Side-chain replacements in a nanobody against a Klebsiella transglycosylase

The target is endo-type membrane-bound lytic murein transglycosylase A from Klebsiella pneumoniae.

Target sequence: CSSKHDYTNPPWNPEVPVKRAMQWMPISEKAGAAWGVDPQLITAIIAIESGGNPAVVSKSGAVGLMQLKPSTSGRDVYRRMGWRGEPSVSELKNPERNISMGAAYLSILENGPLAGIKDPQVMRYAVVVSYANGAGALLRTFSSDRQDAIDEINDLDADEFFEHVVKKHPAPQAPRYIWKLQKALDAM

Starting nanobody, numbered sequentially along the chain: EVQLVESGGGLVQPGRSLTLSCAASGFNLIKYQFGWYRQAPGKQRELVAAISVFMTYYADSVKGRFTISRDNAKNSIYLQMNSLRPEDTALYYCAAQHFIPPEAYWGQGTQVTVSS

This is the structural model for those sequences.
């Protein structure tokens, strides 16, 4: 007999984090419009990642409202934009810069490695898991070939995709992130 | 139709200022990054400054001296160039870039010459 990892433990209450994240909605709407990203998804990620606090820095160096790492997600955005270097911690504590860069990163995920996912809710789940753990890790749970992985994802509805992540994704936090996304979106 | 038209170049003495303008017609300013590039004789074109929604970038050689800005009502992008040096002499181009899918538009350029 074995027990499964329970991605709902410990409990998480979205109400205060979502209320705080909603205060940034004017910025999230403008950044979302610029990058073609749903501002509700941006708001949910803010709630999950920082609870709406622009000053948060994690032990692993993730910074600000959307918990961007200067040398990884931040540098990826800089590189996409043709910019040298990476954002500083100080820059990433600025709400406008953090949210705009986070929206850019979400757009890179949706229009790059995850391009071709047809169901909007499946795309949301795939983007959130990829935001947290990388798109490569997610896609490899389906196939070593990106297009084959996308084709398999497109055979699933949102519940089946979530079940796949629960059973197959190597990071125990991946299904928890989808669960938090669901709770955050419901609280909006 | 999209169009980028630069203006404001000229001959100036070291230490003086110039403002370059780029009229950006036919663009959704929110969706594009706008940048100023420059190319000196015998050198590669380099990004000098860029502006996107809520974000700006400056090359190290111009930080603290140049400021990029955007006026959405006038569909215009500006480069304020202060404390000009002979090394800033170049043909300056306005560019509009879209990254997904990749796309770029260029103006014809405006000459800036900094000399005594």
């Amino acid at each position: 007999c074995s027990s499964k990892h329970d991605y709902t433990n410990p409990p998480w209450n979205p109400e205060v984090p979502v209320k705080r994240a909603m205060q940034w909605m004017p910025i999230s709407e403008k950044a979302g419009a610029a990058w073609g990203v749903d501002p509700q998804l941006i708001t949910a990620i803010i709630a999950i990642e920082s609870g709406g606090n622009p000053a948060v820095v994690s032990k692993s160096g993730a910074v600000g409202l959307m918990q961007l790492k200067p040398s990884t997600s931040g540098r990826d955005v800089y590189r996409r934009m043709g910019w040298r270097g990476e954002p500083s911690v100080s820059e990433l504590k600025n709400p406008e810069r953090n949210i705009s860069m986070g929206a850019a990163y979400l757009s890179i995920l949706e229009n790059g490695p995850l391009a071709g996912i047809k169901d909007p809710q499946v795309m949301r789940y795939a983007v959130v898991v990829s935001y947290a753990n990388g798109a490569g890790a997610l896609l490899r749970t389906f196939s070593s070939d990106r297009q084959d992985a996308i084709d398999e994802i497109n055979d699933l509805d949102a519940d089946e995709f979530f079940e796949h992540v629960v059973k197959k994704h190597p990071a125990p936090q991946a299904p928890r992130y989808i669960w938090k996304l669901q709770k955050a979106l419901d609280a909006m | 139709e999209v169009q980028l038209v630069e203006s404001g170049g000229g001959l100036v003495q070291p230490g003086r200022s110039l403002t370059l303008s780029c009229a950006a017609s036919g663009f959704n300013l929110i969706k594009y990054q706008f940048g100023w590039y420059r190319q000196a004789p015998g050198k590669q074109r380099e990004l000098v400054a860029a502006i996107s929604v809520f974000m700006t970038y400056y090359a190290d050689s111009v930080k603290g001296r140049f400021t990029i800005s955007r006026d959405n009502a006038k569909n215009s992008i500006y480069l304020q160039m202060n404390s000009l040096r002979p090394e800033d002499t170049a043909l300056y181009y306005c560019a509009a870039q879209h990254f997904i899918p990749p796309e770029a538009y260029w103006g014809q350029g405006t000459q800036v010459t900094v000399s005594s």

All structures and binding effects here are predictions from computer-modelled interfaces, not measurements.

1. The first replacement is Met55 to Leu in the binder's CDR2, where methionine rests against target Met81, Trp83, Ser100 and Met101. Predicted affinity rises slightly, and this variant becomes the parent sequence. Leucine trades target Met101 for Arg97, and its shorter, branched side chain may fit this largely nonpolar patch a little better.

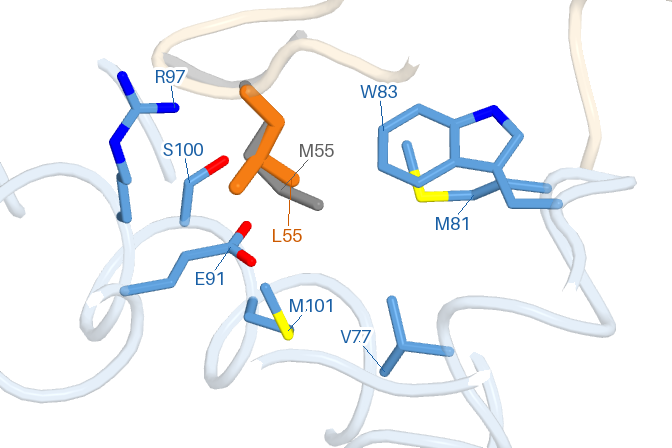
Met55 to Leu, with the old side chain gray, the new one orange and target residues, including Met81, Trp83 and Arg97, blue. Each close-up shows one of several predicted models, with close polar atoms joined by dashes; the text goes by what most predictions agree on, which may be fewer bonds.

2. This variant combines Phe54 to Tyr, Leu55 to Met and Gln97 to Arg. Phe54 touches target Ile27, Lys30, Glu96 and Ser100, Leu55 lies against target Trp83, and Gln97 in CDR3 has no steady partner. Predicted binding is far weaker. The new arginine grazes target Met81, and binder Gln33 loses its hydrogen bonds to target Met81 and Trp83. That loss may matter, though no single replacement can be blamed.

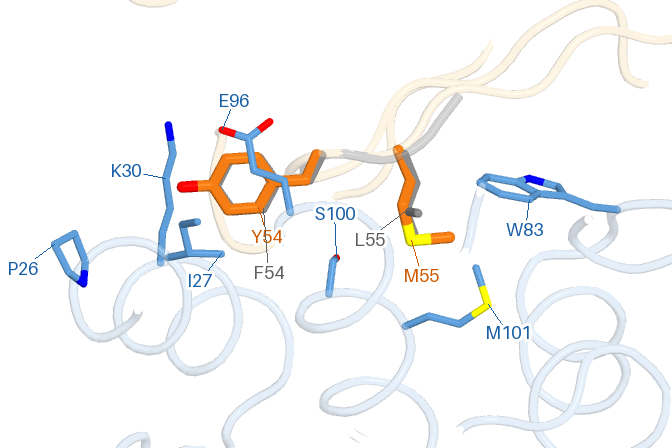
Phe54 to Tyr and Leu55 to Met, near target Ile27, Lys30, Trp83 and Ser100.

3. Lys31 to Val and Gln33 to Trp in CDR1 accompany Leu55 to Glu. Lys31 skims target Ala33 and Ala34, Gln33 hydrogen-bonds to target Trp83 and the Met81 backbone, and Leu55 touches those same two residues. Predicted affinity falls sharply. No reliable pose emerges, plausibly because a bulky ring replaces a hydrogen-bonding amide while a charge enters a nonpolar patch.

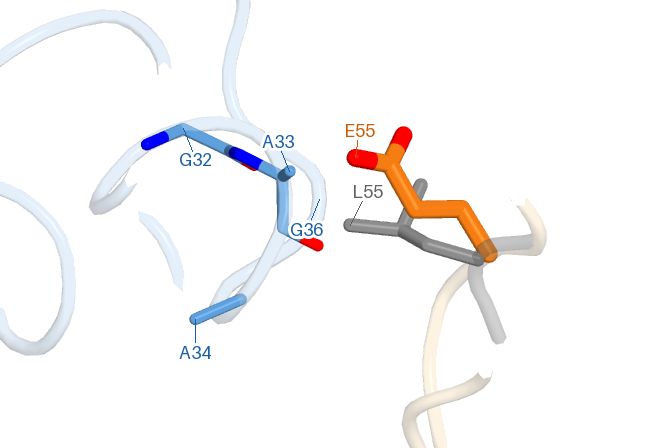
Leu55 to Glu, with the old binder laid onto the new pose near target Ala33 and Ala34.

4. Next come Gln33 to Glu, Leu55 to Phe and Thr56 to Leu. Gln33 and Leu55 both engage target Met81 and Trp83, while Thr56 brushes target Trp83 and Arg97. The variant badly underperforms in silico and cannot be placed with confidence. Glutamate lacks glutamine's hydrogen-bond donor, which is one possible cause.

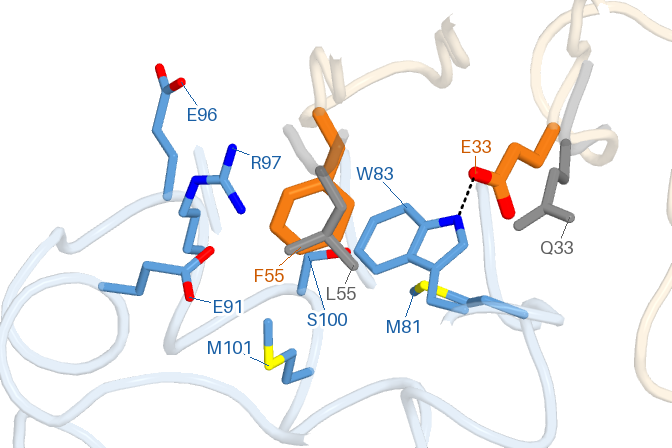
Leu55 to Phe and Gln33 to Glu, near target Met81, Trp83 and Arg97.

5. Gln33 to Ile is joined by Val53 to Phe and Tyr57 to Met. Gln33 bonds to target Met81 and Trp83, Val53 contacts target Lys30, Ala34 and Ser100, and Tyr57 lies against target Trp83 and Arg84, hydrogen-bonding to the latter's backbone. The modelled interaction gets much weaker. The pose is uncertain, so lost hydrogen bonds and crowding are only candidate explanations.

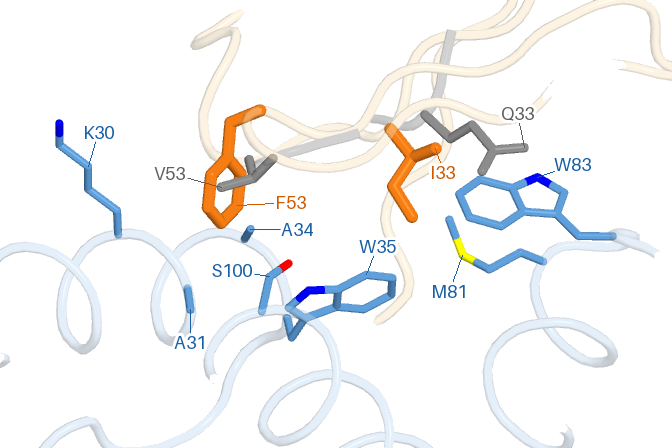
Val53 to Phe and Gln33 to Ile, near target Ala34, Met81 and Trp83.

6. Phe54 to Tyr now appears alone, adding a hydroxyl to the ring that meets target Ile27, Lys30, Glu96 and Ser100. Predicted affinity is about level, and the parent sequence stays. Tyrosine keeps the same partners, suggesting that it does not by itself account for variant 2.

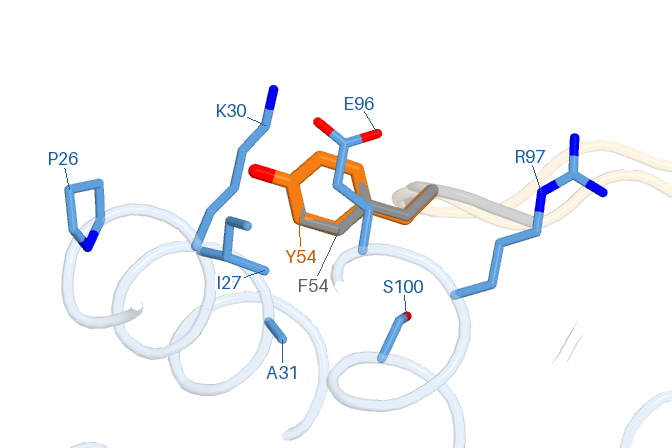
Phe54 to Tyr among target Ile27, Lys30, Glu96 and Ser100.

7. Ser52 to Arg enlarges a CDR2 residue that only just reaches target Trp35 and Met81. This is predicted to be harmful. Arginine presses against both and hydrogen-bonds to the target's Ala34 backbone, but other contacts shift, and binder Leu55 loses target Met81. A long, charged side chain here may unsettle its neighbours more than its own contacts repay.

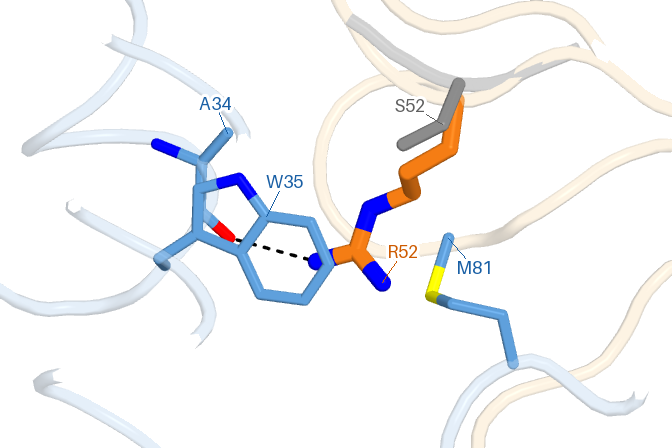
Ser52 to Arg beside target Ala34, Trp35 and Met81.

8. Phe54 to Tyr returns with Thr56 to Ile and Tyr57 to Ile. Phe54 sits by target Ile27 and Lys30, Thr56 is near target Arg97, and Tyr57 engages target Trp83 and Arg84. Predicted binding is much weaker, with no dependable pose. Since Tyr54 alone is tolerated, suspicion falls on the isoleucines.

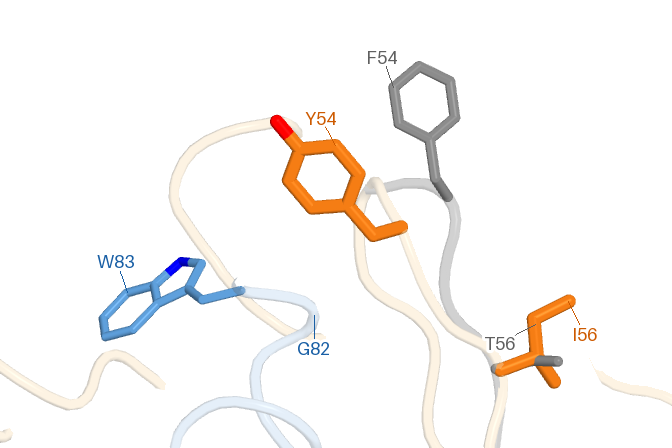
Phe54 to Tyr and Thr56 to Ile, with the old binder laid onto the new pose near target Gly82 and Trp83.

9. Phe54 to Arg puts a positive charge where the ring touches target Ile27, Lys30, Glu96 and Ser100. Predicted affinity hardly moves, and phenylalanine stays. The binder adopts a different pose, with Arg54 hydrogen-bonding to target Asn111 and Ile117 and touching Met123, so the result says little about arginine at the original site.

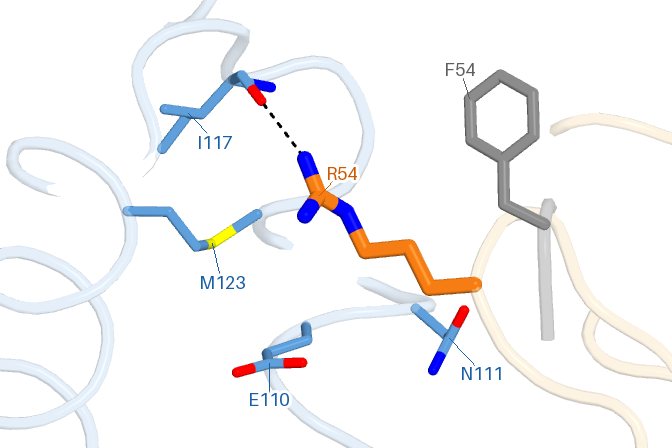
Phe54 to Arg, with the old binder laid onto the new pose near target Asn111, Ile117 and Met123.

10. Thr56 to Phe replaces a residue in light contact with target Trp83 and Arg97. It is predicted to be harmless but brings no gain and is not kept. The ring settles against target Arg97 while binder Ile100 loses target Ser107, changes that may cancel.

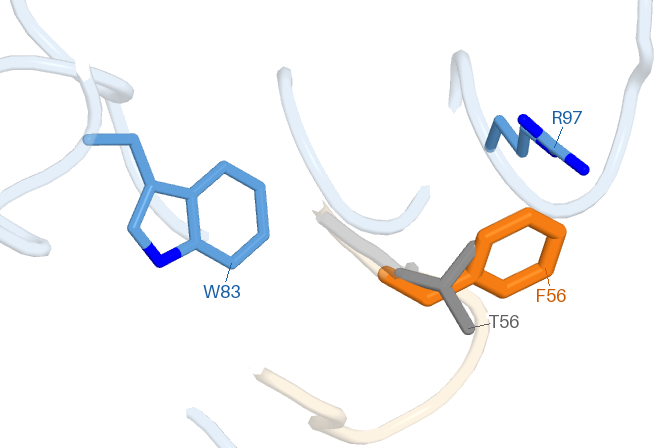
Thr56 to Phe beside target Trp83 and Arg97.

11. Ile30 to Trp alters a CDR1 residue resting on target Lys30 and Ala34. The modelled interaction is about as strong as before, so the parent sequence stands. Tryptophan only grazes those residues, and new contacts from binder Val53 and Phe99 may compensate.

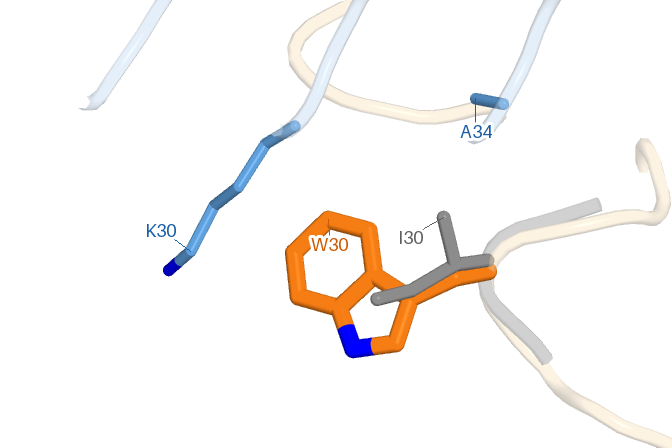
Ile30 to Trp beside target Lys30 and Ala34.

12. Tyr57 to Ala removes the ring that lies against target Trp83 and Arg84. Predicted affinity falls steeply. Alanine still touches Trp83 but loses both the packing and the backbone hydrogen bond with Arg84, suggesting that tyrosine's reach is important.

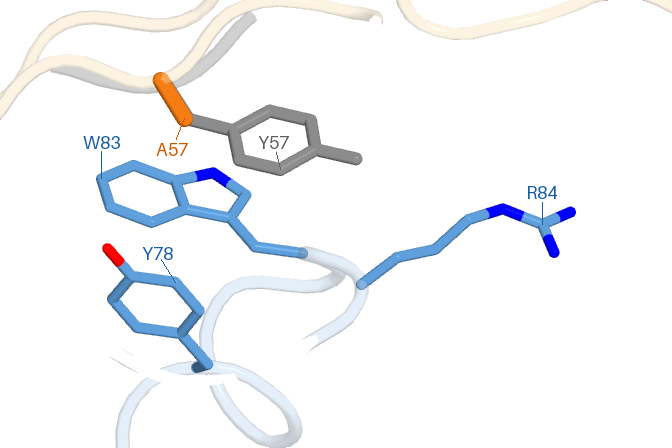
Tyr57 to Ala near target Tyr78, Trp83 and Arg84.

13. Phe54 to Gly removes the side chain that meets target Ile27, Lys30, Glu96 and Ser100. Predicted binding is essentially unchanged, and the replacement is not adopted. Glycine makes only faint contacts, so the ring apparently contributes less than its packing would suggest.

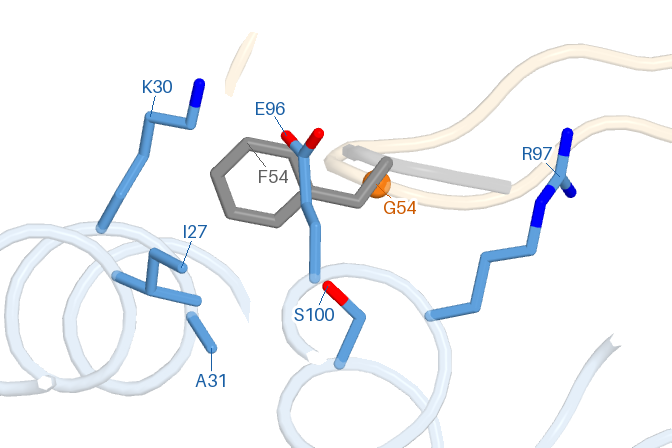
Phe54 to Gly near target Ile27, Lys30, Glu96 and Ser100.

14. Tyr57 to Ile, now alone, puts a branched aliphatic group in place of the ring at target Trp83 and Arg84. The variant underperforms heavily in silico and has no trustworthy pose. Hydrophobicity alone seems insufficient here, and this replacement could be enough to explain variant 8.

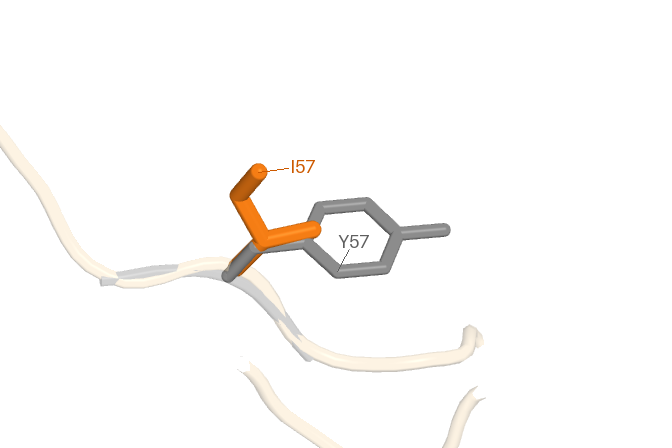
Tyr57 to Ile, with the old binder laid onto the new pose.

15. Ile30 to Tyr revisits the contact with target Lys30 and Ala34. Predicted affinity holds steady, and isoleucine remains. Tyrosine scarcely reaches Ala34, which, together with the tryptophan result, implies that close packing here is dispensable.

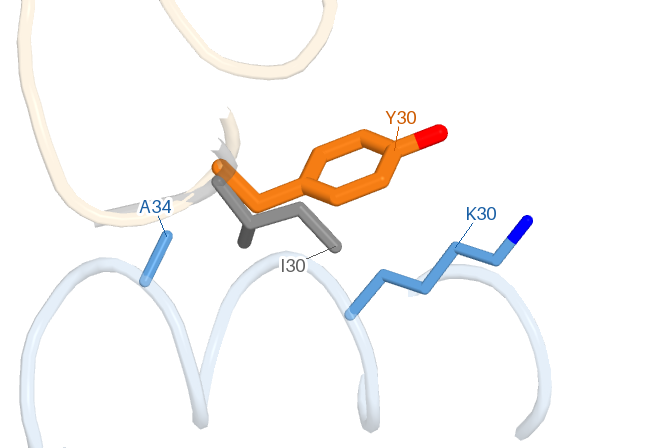
Ile30 to Tyr beside target Lys30 and Ala34.

16. Phe99 to Leu changes a CDR3 residue lying against target Trp35, Arg80 and Met81. Predicted binding is slightly stronger, giving a new parent sequence. Leucine touches target Ala34, Trp35 and Met81, and its backbone hydrogen-bonds to Arg80. Binder Lys31 and Thr56 gain hydrogen bonds to target Ala33 and Arg97 respectively, while binder Val53 and Leu55 lose some contacts. The smaller side chain may let the loops settle differently.

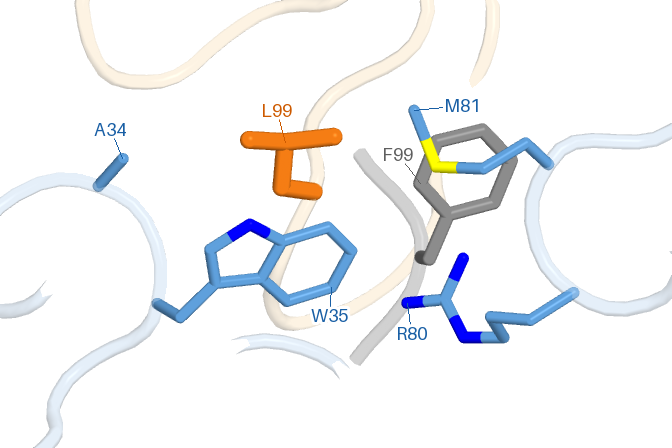
Phe99 to Leu among target Ala34, Trp35, Arg80 and Met81.

17. Ile30 to Glu, Ser52 to Ala and Ile100 to Val come together. Ile30 rests on target Lys30 and Ala34, Ser52 brushes target Met81, and Ile100 now contacts target Trp35. The variant outperforms the parent sequence in silico and succeeds it. Ala52 and Val100 keep their predecessors' contacts, and Glu30 touches only lightly. Binder Val53 gains packing with target Lys30 and Ala34 and recovers a backbone hydrogen bond to Ser100. Closer seating or attraction between Glu30 and target Lys30 might help, but the credit cannot be divided.

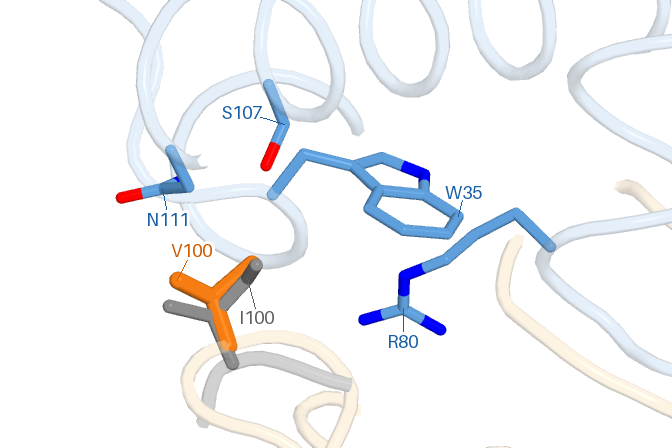
Ile100 to Val near target Trp35, Arg80, Ser107 and Asn111.

18. Leu99 to Phe restores the ring where leucine contacts target Ala34, Trp35, Arg80 and Met81. Predicted affinity is about the same, and leucine stays. The backbone hydrogen bond to Arg80 disappears, while binder Ala52 and Val53 gain contact with target Trp35. Leucine's earlier advantage thus seems small and dependent on its surroundings.

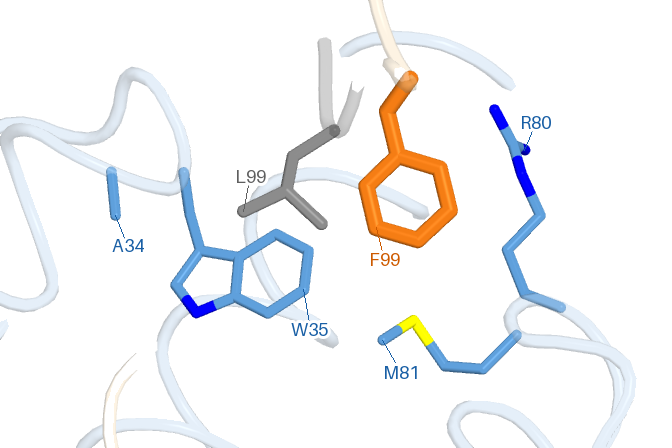
Leu99 to Phe among target Ala34, Trp35, Arg80 and Met81.

19. Val100 to Gln makes a residue touching target Trp35 longer and polar. The modelled interaction gets neither appreciably stronger nor weaker, and valine is retained. Glutamine adds hydrogen bonds to target Arg80 and Asn111, but binder Thr56, Tyr57 and Pro102 lose contacts. Those losses, or the cost of stripping water from the amide, may offset the gain.

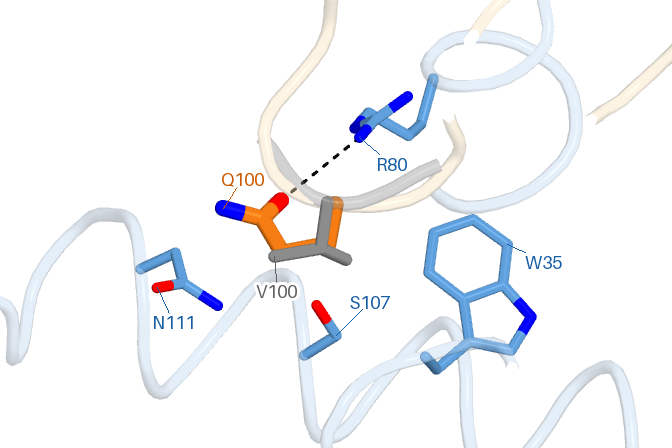
Val100 to Gln near target Trp35, Arg80 and Asn111.

The best design overall is variant 17, with predicted binding far stronger than at the start. It carries Ile30 to Glu, Ser52 to Ala, Met55 to Leu, Phe99 to Leu and Ile100 to Val.

Final sequence: EVQLVESGGGLVQPGRSLTLSCAASGFNLEKYQFGWYRQAPGKQRELVAAIAVFLTYYADSVKGRFTISRDNAKNSIYLQMNSLRPEDTALYYCAAQHLVPPEAYWGQGTQVTVSS

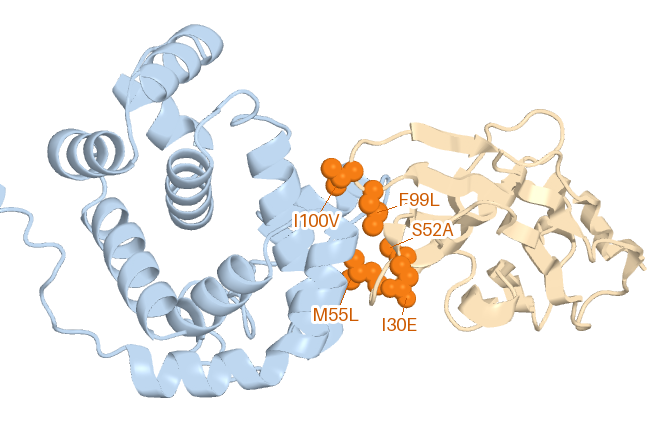
The final complex, with the target pale blue, the binder pale orange and side chains that differ from the start as orange spheres.

The predictions favor a binder built around target Met81, Trp83 and Arg84. The clearest requirement is binder Tyr57, which combines aromatic packing with a hydrogen bond to the target backbone; neither alanine nor isoleucine substitutes for it. The amide of binder Gln33 also appears worth keeping, although it is only ever replaced alongside other residues.

Around this core, the predictions favor moderate nonpolar side chains: binder Leu55 against target Trp83, Val53 against target Ala34, and Leu99 and Val100 against target Trp35. Phenylalanine at binder position 99 or glutamine at 100 does about as well. Binder position 52 seems best kept small, whereas 30 and 54 tolerate varied side chains and 56 accepts a ring. The changes to avoid are arginine at 52, loss of Tyr57, and combinations that disturb the hydrogen bonds of Gln33.